# Mutating a minibinder against a cyclophilin-like fold protein

The target was a cyclophilin-like fold protein from Pseudomonadota, possibly one domain of a longer chain. The site examined here spanned strands, loops and a short helical stretch, mixing aromatic rings and prolines with charged side chains.

Target sequence: MSVRIGTKTFRIDLYDNPTARDLLAKLPLALKANDYPGYDEKVVRLKAPLSMEGAPRGDEPLIPEVGDCEPGNWIAFYYGPIGYWPGKVPLGKIHASIEELLALPDDATVVIEAAK

Starting minibinder, 74 residues long: MSQRELLRRIRYYLGPSENPAFRRAVEELVEEVERSQGGKSEEEIYRELRELIEEVEDPEERASLEKALRYVFQ

Modelled complex:
């Protein structure tokens, strides 16, 4: 899977779980990112929630990582400590540095596509 | 649960709403709760959040916020 955030493109290696497979089935997506006040993450909101089949009760995101947050119907790109939150599901590893993610525009266009 | 933890959850699950009016209302509620320094009960805060969500016109958005509210108070 690949993501373009603003003018930068990154590879994402999806984990093997039902939530990540549901995301893959819904690609391509073109969305708008927002910073999340008080946390080092950029979020993109989905129109409908991803599958929670077999999902853990919650998750503490890795850094950097891509994750789902079912309560907010968003996917997040994590670039700093978030902590444990119910309703989070890990989606995949993003091949970007923390510095690259921090530097992205707060309101960037986000395009998510399946890898060919 | 402590008021500090409750406000942390409110900010995280409800604070980044794309609905500007709802986002402002949640922020105002959080500030009011902070100013009260424990003067608002958990049940009172829940009722006020429920009322804010009920004012959201889009049924899909309202349902999503009701789900998020459940996570706040779990």
């Amino acid at each position: 899977m690949s993501v373009r955030i603003g003018t930068k493109t990154f590879r994402i290696d999806l984990y093997d779980n039902p939530t990540a497979r549901d995301l893959l089935a819904k690609l391509p997506l073109a969305l708008k990112a927002n910073d999340y006040p008080g946390y080092d993450e950029k979020v993109v909101r989905l129109k409908a929630p991803l599958s929670m089949e077999g999902a853990p009760r919650g998750d503490e995101p890795l850094i950097p990582e891509v994750g789902d947050c079912e309560p907010g119907n968003w996917i997040a790109f994590y670039y700093g400590p978030i902590g444990y939150w119910p309703g989070k599901v890990p989606l995949g590893k993003i091949h970007a540095s923390i510095e690259e993610l921090l530097a992205l525009p707060d309101d960037a266009t986000v395009v998510i596509e399946a890898a060919k | 649960m402590s008021q500090r933890e409750l406000l942390r959850r409110i900010r995280y699950y409800l604070g980044p709403s794309e609905n500007p009016a709802f986002r402002r209302a949640v922020e105002e509620l959080v500030e009011e709760v902070e100013r009260s320094q424990g003067g608002k009960s958990e049940e009172e805060i829940y009722r006020e959040l429920r009322e804010l969500i009920e004012e959201v016109e889009d049924p899909e958005e309202r349902a999503s916020l009701e789900k998020a509210l459940r996570y706040v108070f779990q």

Every structure and binding effect below was computed rather than measured, so treat each as a plausible guess. Each candidate was made from the baseline, meaning the best design up to that point.

## 1. Q3L

Q3L, in the binder's first helix, left predicted binding about the same. Neither the starting design nor this candidate could be placed reliably on the target, so there were no contacts to compare.

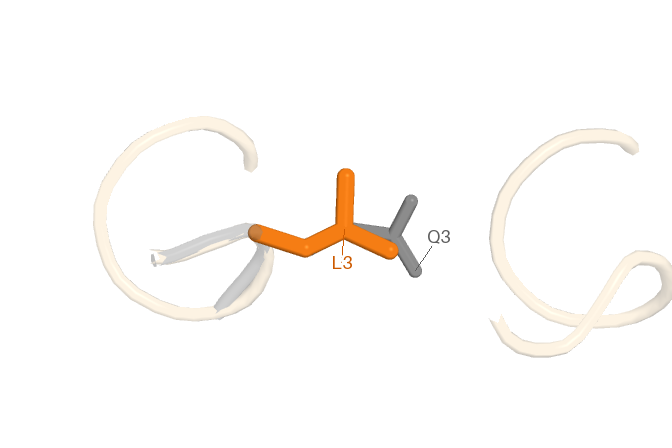
Q3L, with the old binder overlaid on the new pose, the old side chain gray and the new one orange; target residues would be blue, but none is near enough to draw. Here and below, any dashes link polar atoms that lie close in one sampled model; some don't hold up in repeat predictions, and the text doesn't count them.

## 2. R11E

With R11E, computed binding hardly moved. Reversing this charge in helix 1 left the binder's placement uncertain, and the starting design remained the baseline.

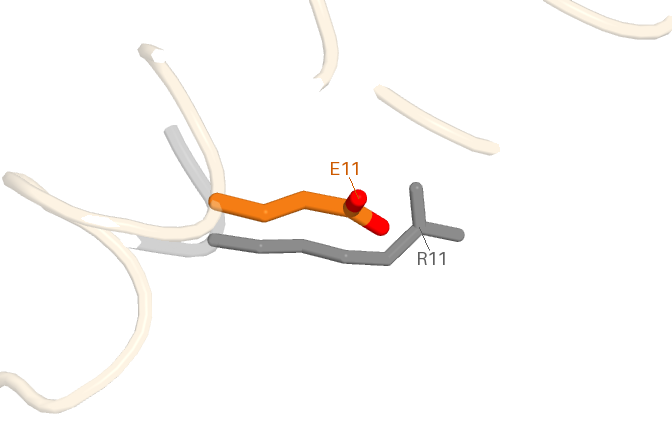
R11E, with no target residue near enough to draw.

## 3. P16F

P16F made predicted binding much stronger. The binder now adopted a well-defined pose, with Phe16 in helix 1 resting against target Tyr36, Pro37, Val43, Arg45 and Trp74 and forming a backbone hydrogen bond to that arginine.

A large hydrophobic side chain plausibly suited this largely aromatic and aliphatic patch. Removing proline may also have relaxed the helix backbone, and the two effects could not be separated. This candidate became the baseline.

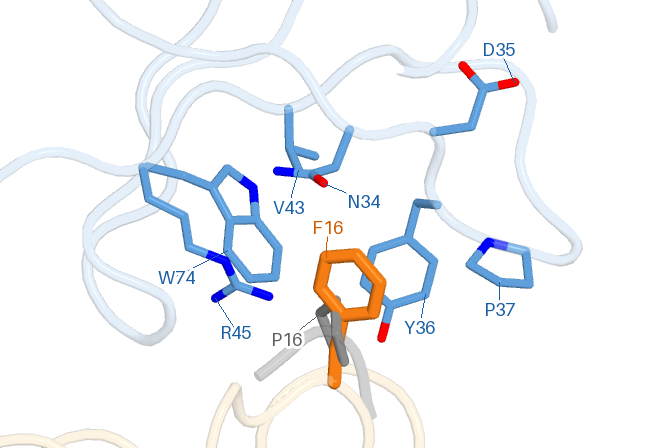
P16F among target residues including Tyr36, Pro37, Val43, Arg45 and Trp74.

## 4. R8D, Y13F and Q74H

Predicted affinity fell when R8D, Y13F and Q74H were combined. Binder Arg8 had hydrogen-bonded to the backbone of target Tyr84 and leaned on Trp85, whereas Asp8 only grazed target Tyr39. Binder Phe13 still met target Trp85 but lost the tyrosine's contact with target Pro71 and its hydrogen bond to the Pro86 backbone. At the binder's end, His74 made a backbone hydrogen bond to target Arg57, which Gln74 had only brushed.

The pose also shifted, rearranging contacts at binder Tyr12 and Phe16. The lost hydrogen bonds may have mattered, but no single mutation could be blamed, and none was kept.

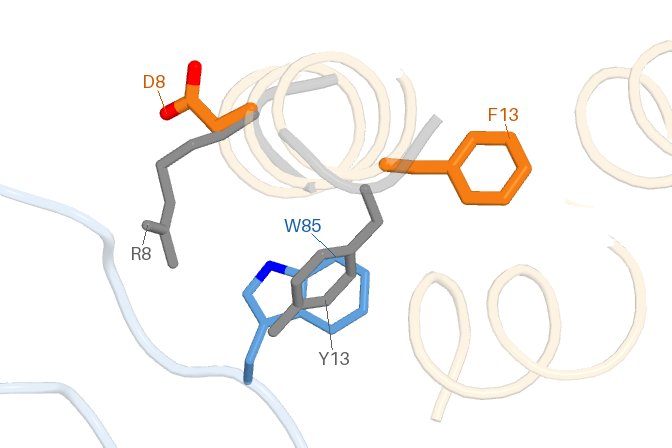
Y13F and R8D with target Trp85, the old binder overlaid on the new pose.

## 5. R9K

R9K weakened predicted binding and was dropped. In helix 1, Arg9 had rested on target Pro86, while Lys9 only skimmed target Trp85. Binder Arg8 also lost its hydrogen bond to target Tyr84, and binder Tyr71 traded packing against target Glu70 for a hydrogen bond. Positive charge alone apparently could not replace arginine here.

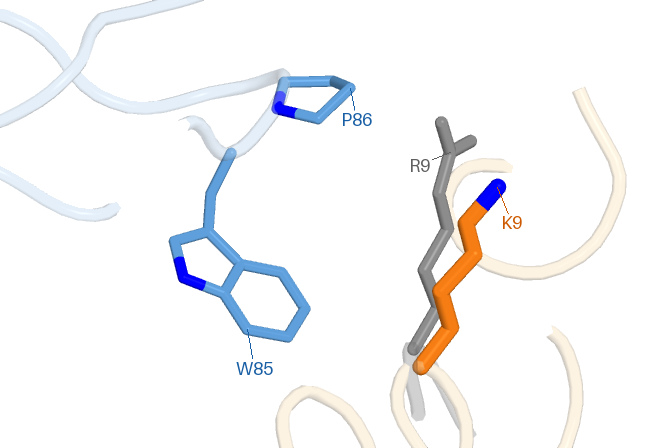
R9K beside target Trp85 and Pro86.

## 6. R8W, Y13Q and Y71W

Together, R8W, Y13Q and Y71W sent computed binding sharply down. The binder no longer had a reliable placement, so the new contacts could not be read.

In the baseline, binder Arg8 and Tyr13 had gripped the target loop around Trp85, while Tyr71 in helix 4 lay against target Glu70, Pro71, Pro86 and Gly87. Altering both helices at once probably removed too much support. The baseline stood.

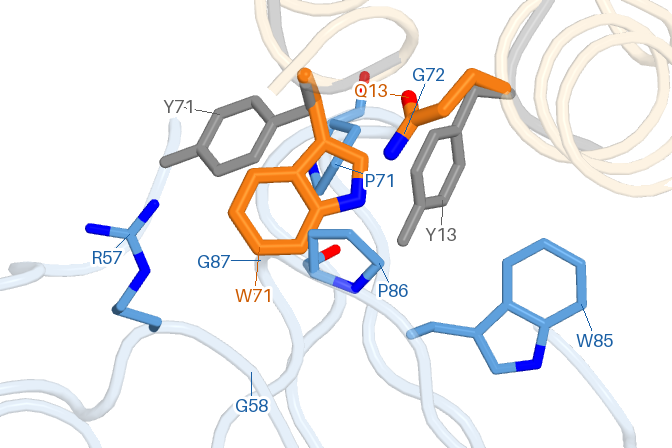
Y71W and Y13Q overlaid on the earlier pose, near target residues including Pro71, Trp85 and Pro86.

## 7. F16Y, E18L and A68P

The candidate carrying F16Y, E18L and A68P had weaker predicted binding. Binder Tyr16 kept the phenylalanine's contacts and added a hydrogen bond to the backbone of target Asp35. Binder Leu18 still touched target Arg45 but could not form the salt bridge Glu18 had made.

Binder Pro68 met target Pro71 as alanine had, although proline tends to strain a helix. Such strain or the missing salt bridge could have outweighed the new hydrogen bond. All three mutations were discarded.

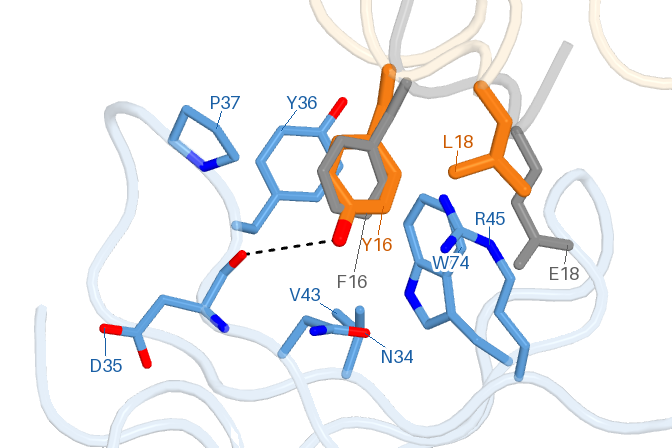
F16Y and E18L with target residues including Asp35, Tyr36, Arg45 and Trp74.

## 8. E18S

E18S lowered predicted affinity and was not kept. Glu18, in a binder loop, had lain along target Arg45 and paired with its charge, but the short, neutral serine scarcely reached it. Binder Arg9 also slipped off target Pro86. The lost salt bridge was the likeliest cause.

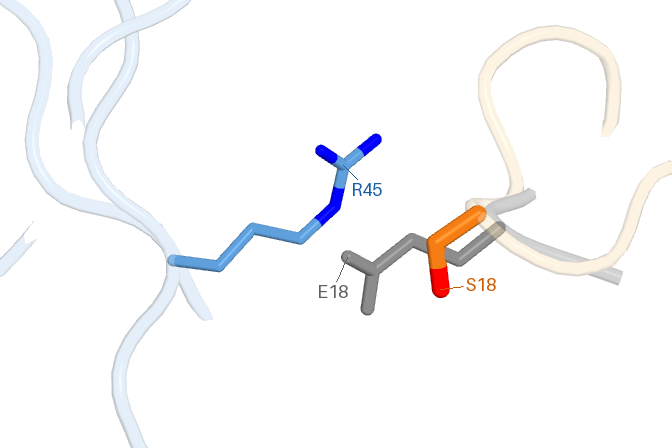
E18S beside target Arg45.

## 9. S64L

Computed binding went up with S64L. In helix 4, Ser64 had made only glancing contact with target Pro71, whereas Leu64 settled against target Asn73. The longer nonpolar side chain probably covered surface that serine could not reach, and leucine also favors helices. S64L joined P16F in the baseline.

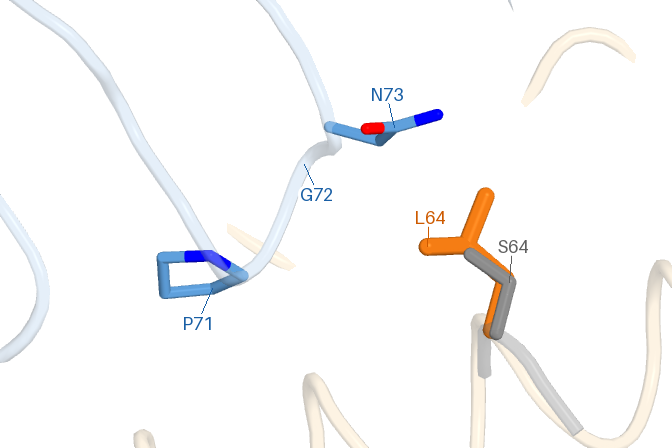
S64L beside target Pro71, Gly72 and Asn73.

## 10. K40M

K40M made no real difference to predicted affinity. Neither side chain at this binder loop position kept contact with the target, and the baseline stayed.

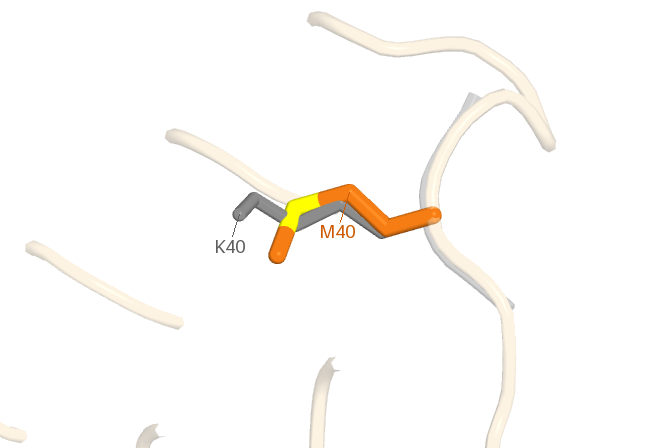
K40M, with no target residue in drawing range.

## 11. R47E

Predicted binding held steady with R47E, which was not adopted. This helix 3 position had no lasting target contact with either charge.

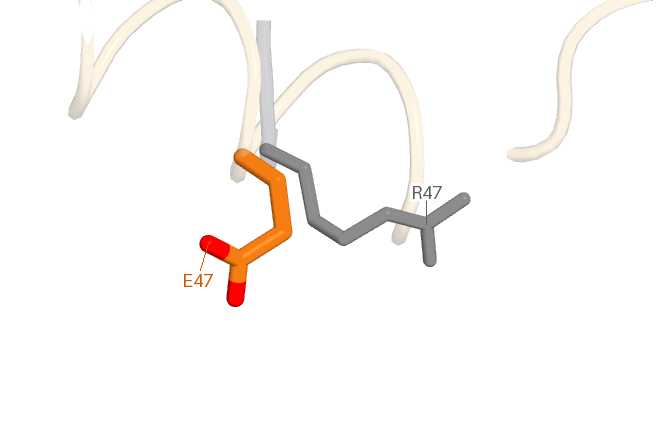
R47E, with no target residue close enough to show.

## 12. E18L

E18L, this time alone, brought computed binding down. Binder Leu18 only brushed target Arg45, and binder Gln74 lost its contact with target Arg57. Since a small polar residue and a hydrophobic one had both fallen short, glutamate's negative charge looked like the useful feature. Glu18 stayed.

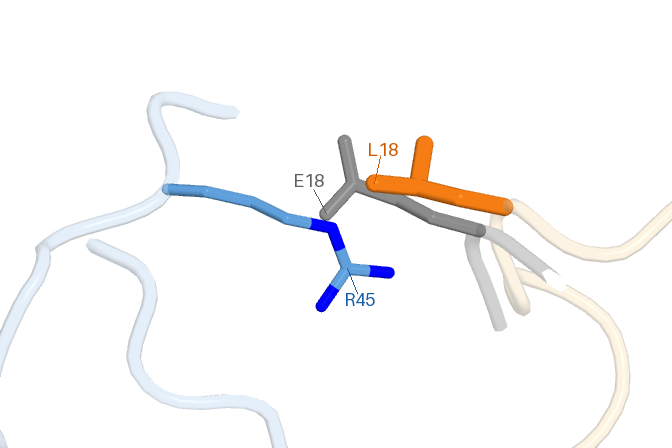
E18L beside target Arg45.

## 13. M1Q

After M1Q, predicted affinity was essentially unchanged. The binder's first residue did not consistently meet the target in either form, so methionine remained.

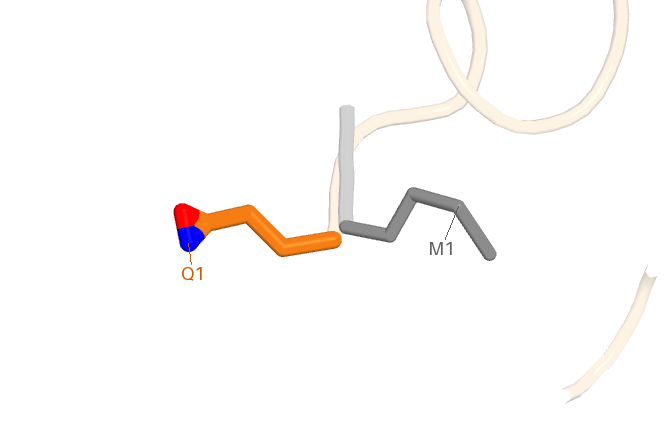
M1Q, with no target residue near enough to appear.

## 14. R9F

R9F caused a large fall in predicted affinity and was rejected. Binder Phe9 kept the contact with target Pro86 and added Trp85, so the contacts did not explain the result. Both lysine and phenylalanine had now fared worse than arginine, hinting at a role beyond simple charge or packing.

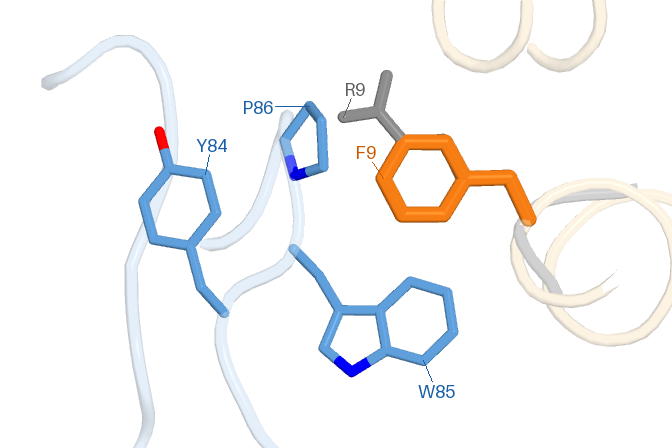
R9F beside target Tyr84, Trp85 and Pro86.

## 15. R47S

R47S left computed binding roughly level and was not carried forward. Like arginine and glutamate before it, serine found no steady target partner from helix 3.

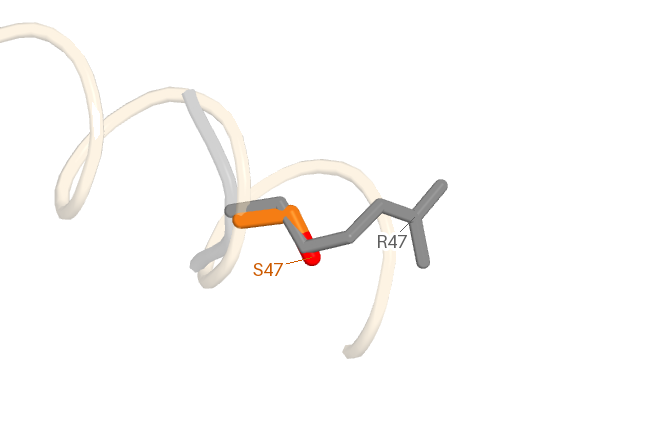
R47S, with no target residue within drawing distance.

## 16. P59E

P59E had little effect on predicted binding. Although it lay in helix 4, neither residue here engaged the target consistently, and the baseline was retained.

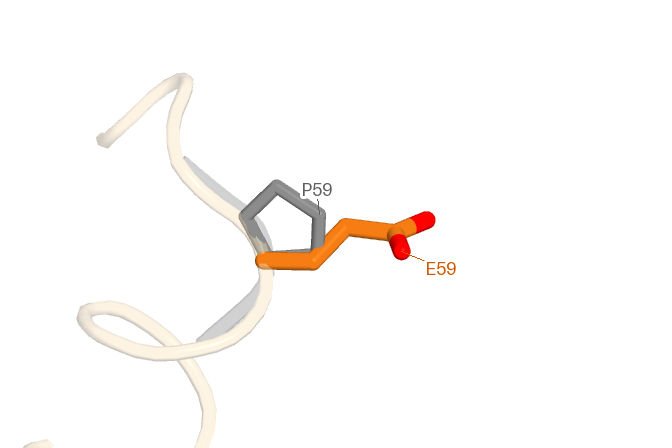
P59E, with no target residue close enough to draw.

## 17. S2R

Predicted affinity stayed about where it was with S2R. The added charge near the binder's N-terminus made no stable target contact, just as serine had made none, and it was left out.

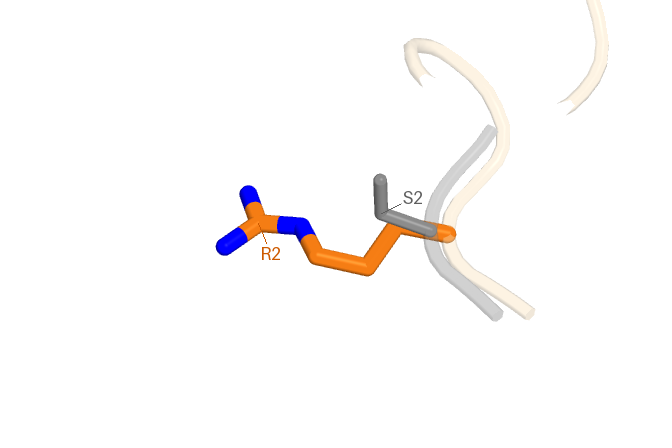
S2R, with no target residue near enough to show.

## 18. F16M, E28R and R50E

Predicted affinity rose with F16M, E28R and R50E. Binder Met16 kept the packing against target Tyr36 and Trp74 but exchanged that against Pro37, Val43 and Arg45 for Pro71 and Gly72. It retained the backbone hydrogen bond to target Arg45 and added one to Tyr36.

Elsewhere, binder Tyr71 gained a hydrogen bond to target Glu70, while binder Arg9, Arg11 and Tyr12 lost contacts with target Pro86, Tyr36 and Trp74, respectively. Binder positions 28 and 50, in helices 2 and 3, had no persistent target contact before or after.

Flexible methionine may have fitted the patch better than a rigid ring, but it was never tested alone, so the charge reversals may have contributed. All three mutations entered the baseline.

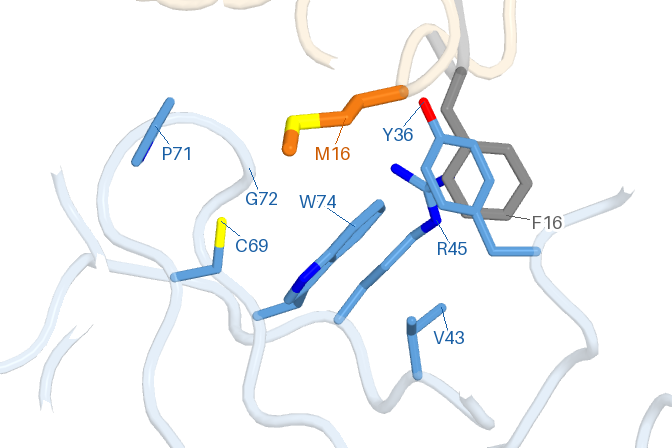
F16M among target residues including Tyr36, Arg45, Pro71, Gly72 and Trp74.

## 19. A21R

A21R produced no clear change in computed binding and was not kept. Neither residue at this helix 2 position held a target contact. Binder Arg9 and Tyr13 gained packing against target Pro86, while binder Tyr71 lost its hydrogen bond to target Glu70.

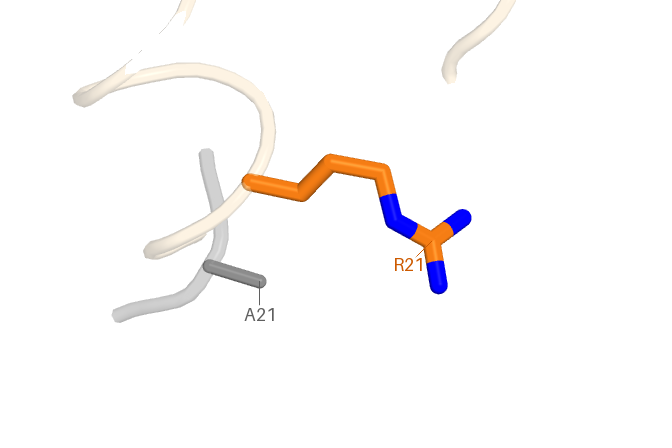
A21R, with no target residue in range to draw.

## What this target wants from a binder

The best design overall carried P16M, E28R, R50E and S64L. Its predicted binding was far stronger than the starting design's, and its interface was modelled with confidence.

Final sequence: MSQRELLRRIRYYLGMSENPAFRRAVERLVEEVERSQGGKSEEEIYRELEELIEEVEDPEERALLEKALRYVFQ

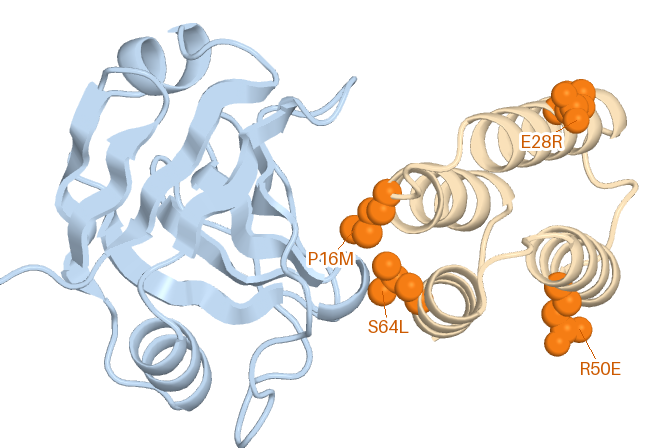
The final complex, with the target pale blue, the binder pale orange and side chains that differ from the start as orange spheres.

Helices 1 and 4 carried most of the interface. Binder Tyr12, never mutated, sat among target Tyr36, Tyr39 and Trp85 and hydrogen-bonded to Glu41 and Lys88. Binder Arg8 and Tyr13 lay against target Trp85, with Tyr13 also bonding to the target's Pro86 backbone. Binder Lys67, also untested, formed a salt bridge with target Glu70, while binder Tyr71 covered target Pro71, Pro86 and Gly87.

The predictions favored a sizeable hydrophobic side chain at binder position 16, against target Tyr36 and Trp74. They also favored glutamate at 18 to pair with target Arg45, leucine at 64 to reach target Asn73, and arginine at 9, although the final contacts did not explain that last preference.

They argued against proline at binder position 16, neutral replacements at 18, and lysine or phenylalanine at 9. Changes to binder Arg8, Tyr13 and Tyr71, and proline at 68, looked risky but were only tried in combinations. Single mutations away from the interface left predicted binding about the same.